The target was the PB1 domain of the auxin-responsive protein IAA28 from Arabidopsis thaliana.

Target sequence: ELYVKINMEGVPIGRKVNLSAYNNYQQLSHAVDQLFSKKDSWDLNRQYTLVYEDTEGDKVLVGDVPWEMFVSTVKRLHVLKT

Starting nanobody, numbered sequentially along the chain: EVQLVESGGGLVQPGGSLRLSCAASGGTSSSSIFGWFRQAPGKEREFVAAIKQRSGITAYADSVKGRFTISADNSKNTAYLQMNSLKPEDTAVYYCAKYRRYGGYDWGQGTLVTVSS

Structure prediction before any mutation:
């Protein structure tokens, strides 16, 4: 089980995602969409930027590195309005 | 901006080996991620390997696992790609990349690797 904290810009309460439940970025993106769509008043047609902070303090756009490097190095996730 | 200079490309027979080097200089506010990508004629640029400089954590494309090894020498701000058991399918221009701290990659000019008998 690999739970990672995820925060959405403008939403004070964060959530967690279990990255061990997913095999690729598409599955993660779908999970992120579902996690916030029901309760946080975000417009689902709005484009989002998903960024992660890694264990060395780098901020990296999700998808810019291979999935396996992302999973092994991610510390937390941020969902930013575009 | 960080400048990246690749070296080590050339012509090699199938089954042979080459070692690529990538020296980074200037613009030192980039992230700790070095990567190697490659682009064969008529194909999109594809990921080959990446390394986190401090931790040494690596990732590889499936097509090169077990044959290629990425490494880094932090004192020289240099990444290496040891390519063994080369196949004609590995023929491409190889690009070194360094991920920017605020998103996106800086790219080298590329070094050609040709695997042919």

Every structure and every effect on binding described here came from computation, not from experiment.

## Mutant 1: Ser31→His and Ile57→Ser

In the starting nanobody, which served as the first template, Ser31 of CDR1 rested against target Asp58, and Ile57 of CDR2 against target Thr73. With both replaced, the modelled interface deteriorated, and the template was kept.

His31 added contact with target Lys59, including a backbone hydrogen bond, but Ser57 only grazed target Met69 and Thr73. The loss of nonpolar bulk at position 57 may have outweighed the gain, although neither substitution was tested alone.

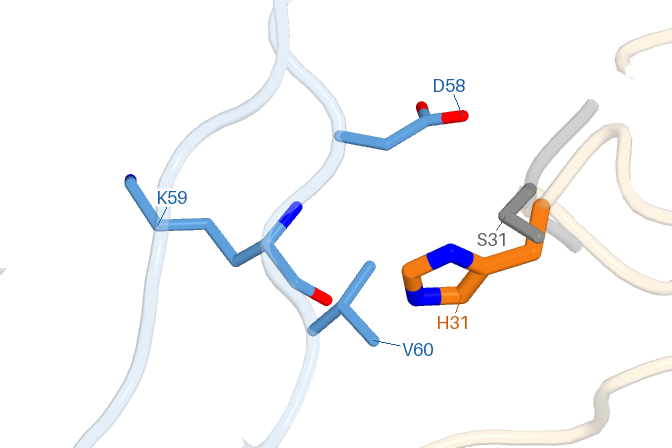
Ser31→His, with the old side chain in gray, the new one in orange, and target Asp58, Lys59 and Val60 in blue. The close-ups each come from a single predicted structure, whose polar contacts are dashed; a bond that most other predictions lack is treated as absent in the text.

## Mutant 2: Tyr99→Gln

Tyr99 of CDR3 lay against target Val60 and Asp64, hydrogen-bonding to that aspartate and to the backbone of target Leu61. The glutamine mutant underperformed severely in silico.

No reliable binding geometry emerged for it. Glutamine can form hydrogen bonds, but it probably could not replace a rigid ring that both covers surface and holds a polar group in position.

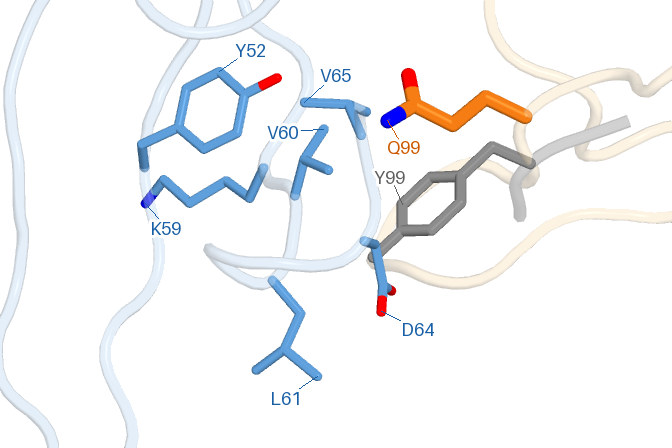
Tyr99→Gln, shown with target Tyr52, Lys59, Val60, Leu61, Asp64 and Val65.

## Mutant 3: Lys52→Arg and Tyr105→Ser

Lys52 of CDR2 formed salt bridges with target Asp54 and Asp58 and touched Glu56 and Met69, while Tyr105 of CDR3 hydrogen-bonded to the backbone of target Asp64. This pair of substitutions underperformed the template in silico.

Arg52 bridged all three acidic residues but gave up target Met69, and Ser105 found no lasting partner. Binder Ser32 and Ser55 also lost hydrogen bonds to target Glu56. An extra salt bridge was thus no guarantee of a better design, though the cost could have come from either substitution.

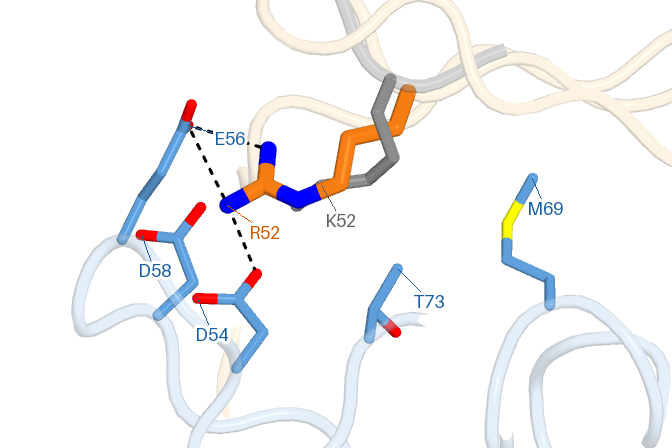
Lys52→Arg among target Asp54, Glu56, Asp58, Met69 and Thr73.

## Mutant 4: Ile57→Phe and Arg101→Met

Binder Ile57 touched target Thr73, and Arg101 of CDR3 formed a salt bridge with target Asp58. Exchanging both left the modelled interface about as good as before, and neither substitution was adopted.

Phe57 spread across target Glu68, Met69, Ser72 and Thr73, a helical surface, whereas Met101 stayed against target Asp58 without a charge to pair with it. A gain may have cancelled a loss, or both changes may have mattered little.

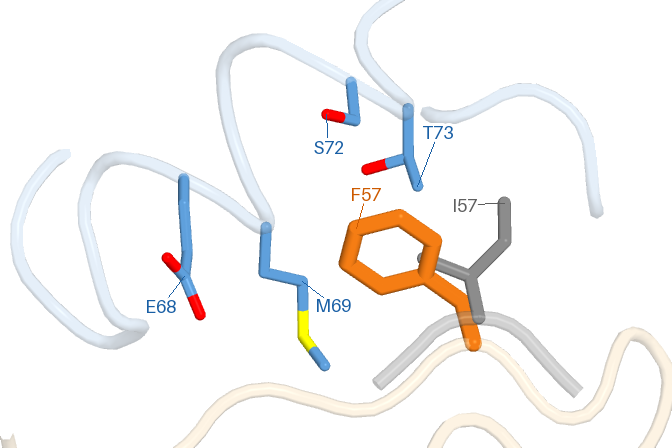
Ile57→Phe beside target Glu68, Met69, Ser72 and Thr73.

## Mutant 5: Ser32→Asn

Ser32 of CDR1 hydrogen-bonded to target Glu56 and Asp58, and its backbone made a further bond to the aspartate. In silico the mutant was level with the template, which stayed in place.

Asn32 retained only the backbone bond. This suggested that the serine hydroxyl contributed little on balance, as is common for polar groups that can bond equally well to water.

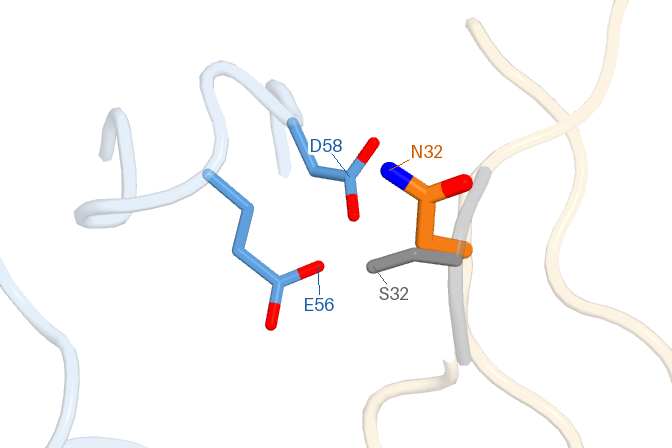
Ser32→Asn with target Glu56 and Asp58.

## Mutant 6: Thr58→Lys

Thr58 of CDR2 made only glancing contact with target Met69. The modelled interface neither improved nor deteriorated appreciably, and threonine was retained.

The lysine was just as marginal and formed no salt bridge. Positive charge apparently offered little without a partner, even against a site rich in acidic residues.

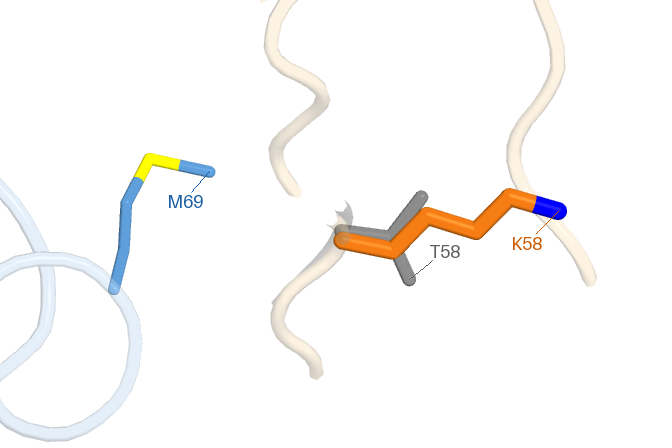
Thr58→Lys near target Met69.

## Mutant 7: Ser32→His and Ile57→Arg

Binder Ser32 supplied hydrogen bonds to target Glu56 and Asp58, and binder Ile57 leaned on target Thr73. The double mutant underperformed in silico.

His32 still bonded to target Asp58, and binder Tyr102 gained contact with target Val51 and Val60, but Arg57 scarcely engaged the helix. As in mutant 1, a polar residue at position 57 accompanied a poorer result, which hinted at a preference for nonpolar side chains without isolating it.

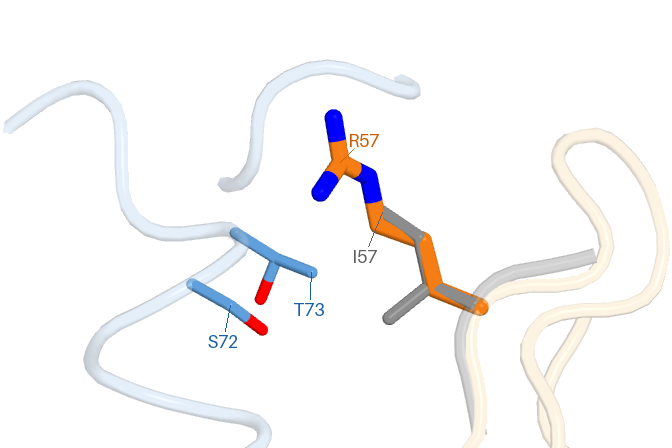
Ile57→Arg with target Ser72 and Thr73.

## Mutant 8: Ser32→Asn and Gly103→His

Binder Ser32, the partner of target Glu56 and Asp58, was replaced together with Gly103 of CDR3, which only brushed target Lys59. The modelled interface improved, and this mutant became the template.

Asn32 now lay against target Asp58 and bonded to it through both side chain and backbone. His103 hardly reached target Leu61, but its neighbors gained contacts: binder Arg101 with target Lys59, and binder Tyr102 with target Val51 and Val60. Since Asn32 alone had been neutral, His103 appeared to make the difference, by itself or in concert with Asn32. Replacing a flexible glycine may have favored a loop shape suited to the target strand.

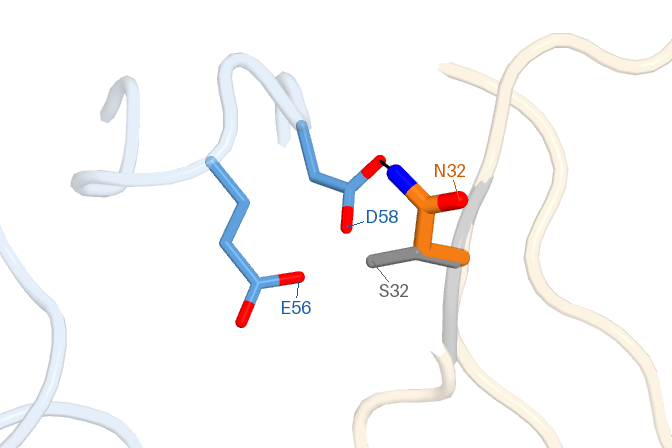
Ser32→Asn in the double mutant, with target Glu56 and Asp58.

## Mutant 9: Tyr102→Gln

In the new template, Tyr102 of CDR3 covered target Val51, Lys59 and Val60 and shared a backbone-to-backbone hydrogen bond with that lysine. Glutamine here caused the modelled interface to deteriorate sharply.

The mutant could not be placed on the target with confidence. Two valines and the aliphatic stem of a lysine offer a nonpolar bed, which presumably suited an aromatic ring much better than a flexible amide.

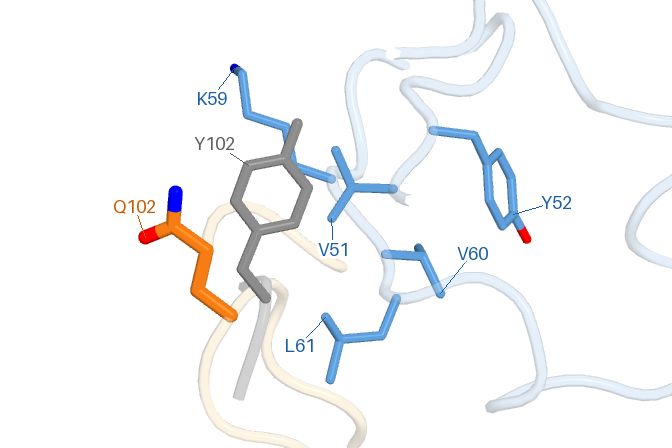
Tyr102→Gln laid onto the template's pose, with target Val51, Tyr52, Lys59, Val60 and Leu61.

## Mutant 10: Tyr102→Asn

The same binder tyrosine, seated on target Val51, Lys59 and Val60, was next exchanged for a shorter amide. This mutant underperformed by a wide margin in silico.

Asn102 held no consistent contact, and the nanobody shifted. Its framework residues Phe37 and Phe47 met target Pro66 and Glu68, respectively, while its Asn32 lost both hydrogen bonds to target Asp58. Together, the two amide mutants suggested that the ring helped to fix the orientation of the whole binder.

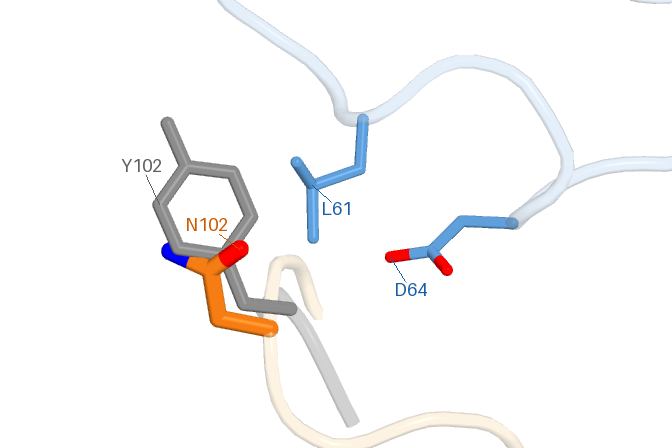
Tyr102→Asn, with the template laid onto the new pose beside target Leu61 and Asp64.

## Mutant 11: Lys52→Leu

Binder Lys52 paired with target Asp54 and Asp58 while lying along Glu56 and Met69. With leucine in its place, the modelled interface deteriorated greatly.

No dependable pose was found. The likely cause was the loss of charge complementarity, since leucine could offer nothing to the clustered carboxylates in return for displacing their water.

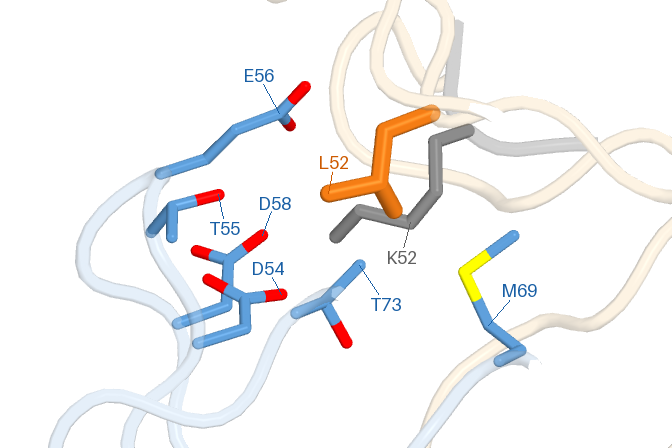
Lys52→Leu, shown with target Asp54, Thr55, Glu56, Asp58, Met69 and Thr73.

## Mutant 12: Ser31→Pro

In this template, binder Ser31 only skimmed target Asp58. The proline mutant underperformed heavily in silico.

Pro31 made slight contact with target Asp58 and Val60, and the pose moved. Binder Asn32 lost its hydrogen bonds to target Asp58, and binder Ala50 left target Met69. Proline restricts the backbone and lacks an amide hydrogen, so it may have distorted CDR1 even from a position with little direct contact.

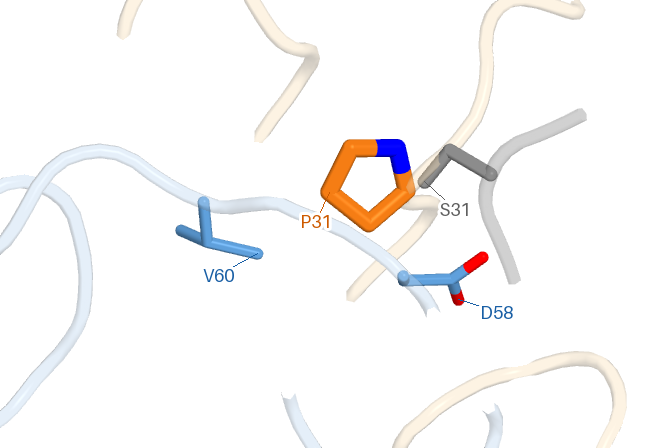
Ser31→Pro near target Asp58 and Val60.

## Mutant 13: Lys52→Asn and Tyr105→Phe

Binder Lys52 bridged target Asp54 and Asp58, and binder Tyr105 bonded to the backbone of target Asp64. Substituting both brought a large deterioration in the modelled interface.

Asn52 managed only a hydrogen bond to target Asp54, and Phe105, lacking the hydroxyl, just grazed target Asp64 and Val65. Binder Ser55 also lost its bonds to target Glu56. In view of mutant 11, the missing charge was a plausible cause, but the share due to position 105 remained unknown.

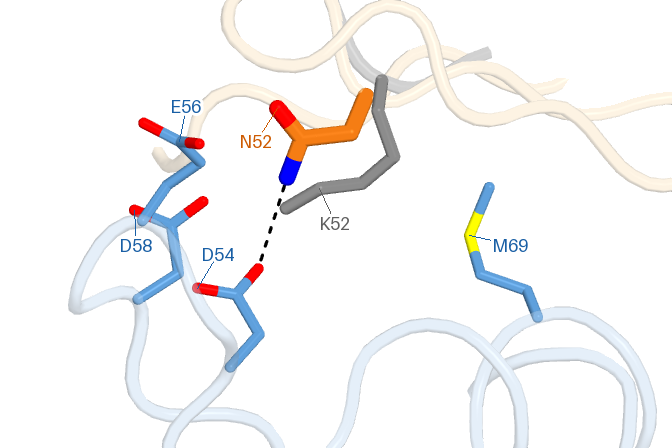
Lys52→Asn with target Asp54, Glu56, Asp58 and Met69.

## Mutant 14: Tyr99→Phe

This substitution removed the hydroxyl from binder Tyr99, which touched target Val60 and hydrogen-bonded to target Asp64 and the Leu61 backbone. In silico, the mutant underperformed the template drastically.

Phe99 lay against target Asp64 and Val65 with neither hydrogen bond. New bonds from binder Tyr102 to target Leu61 and from binder His103 to target Asp64 did not compensate. Taken with mutant 2, this implied that position 99 needed the ring and its polar tip together.

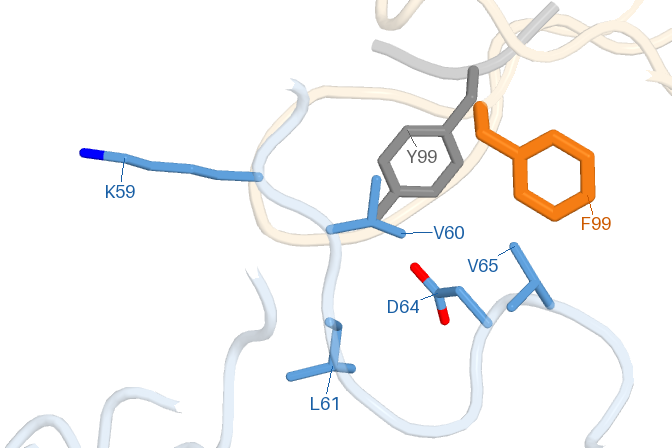
Tyr99→Phe among target Lys59, Val60, Leu61, Asp64 and Val65.

## Mutant 15: Ser55→Thr

Ser55 of CDR2 hydrogen-bonded to target Glu56 through both backbone and side chain. The mutant roughly matched the template in silico and was not carried forward.

Thr55 preserved both bonds, and both it and binder Arg54 made additional contact with target Glu56. The conserved hydroxyl probably explained the tolerance, while the added contacts brought no evident benefit.

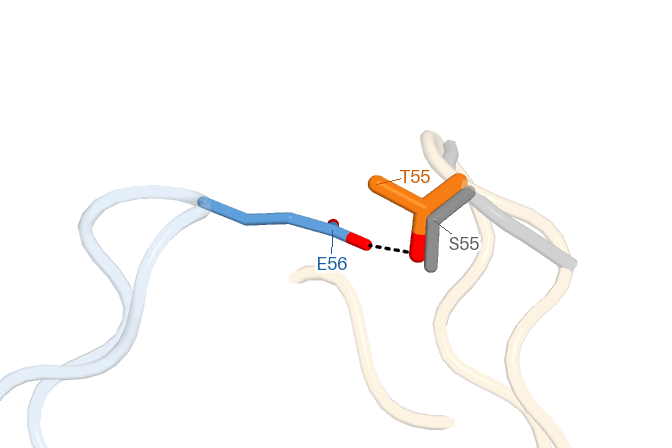
Ser55→Thr beside target Glu56.

## Mutant 16: Ser31→Thr

Binder Ser31, in marginal contact with target Asp58, was enlarged by a methyl group. This mutant outperformed the template in silico and replaced it.

Thr31 settled against target Asp58. Its branched side chain may have filled a small gap or steadied CDR1 without the backbone restriction imposed by proline.

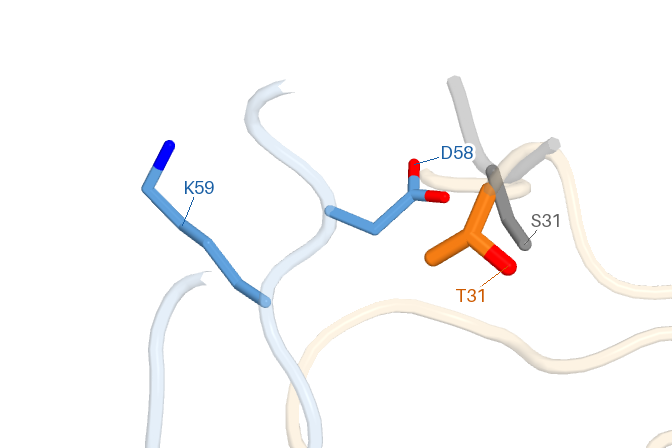
Ser31→Thr with target Asp58 and Lys59.

## The resulting design

The best design carried Ser31→Thr, Ser32→Asn and Gly103→His. It outperformed the starting nanobody in silico, and its interface was predicted with moderate confidence.

Final sequence: EVQLVESGGGLVQPGGSLRLSCAASGGTSSTNIFGWFRQAPGKEREFVAAIKQRSGITAYADSVKGRFTISADNSKNTAYLQMNSLKPEDTAVYYCAKYRRYHGYDWGQGTLVTVSS

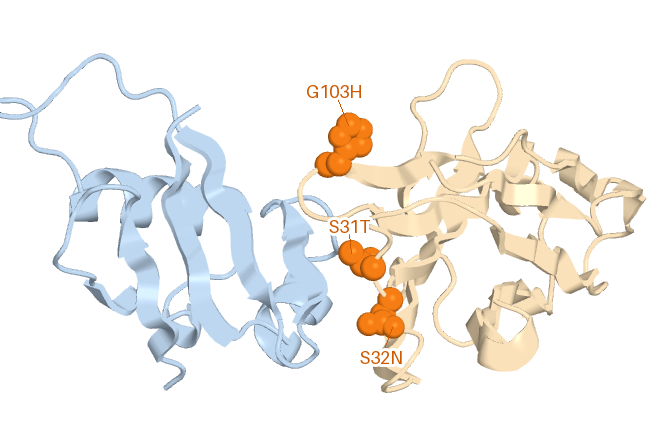
The final complex, with the target in pale blue, the binder in pale orange, and the side chains that differ from the start as orange spheres.

## What the predictions favored

Three binder residues stood out as carrying the modelled interface. Lys52 supplied a positive charge to the target's Asp54, Glu56 and Asp58. Tyr99 needed both ring and hydroxyl to engage target Val60, Leu61 and Asp64, and Tyr102 laid an aromatic surface over target Val51, Lys59 and Val60.

Around these anchors, the predictions favored threonine at binder position 31 and histidine at 103 together with asparagine at 32. Either serine or threonine served at 55. On the weaker evidence of paired substitutions, they also favored a large nonpolar residue at 57 and retention of Tyr105.

The changes to avoid were neutralizing position 52, replacing either anchoring tyrosine with an amide, removing the hydroxyl of Tyr99, and putting proline at 31. The predicted gains came from keeping the anchors and adjusting the loop residues around them.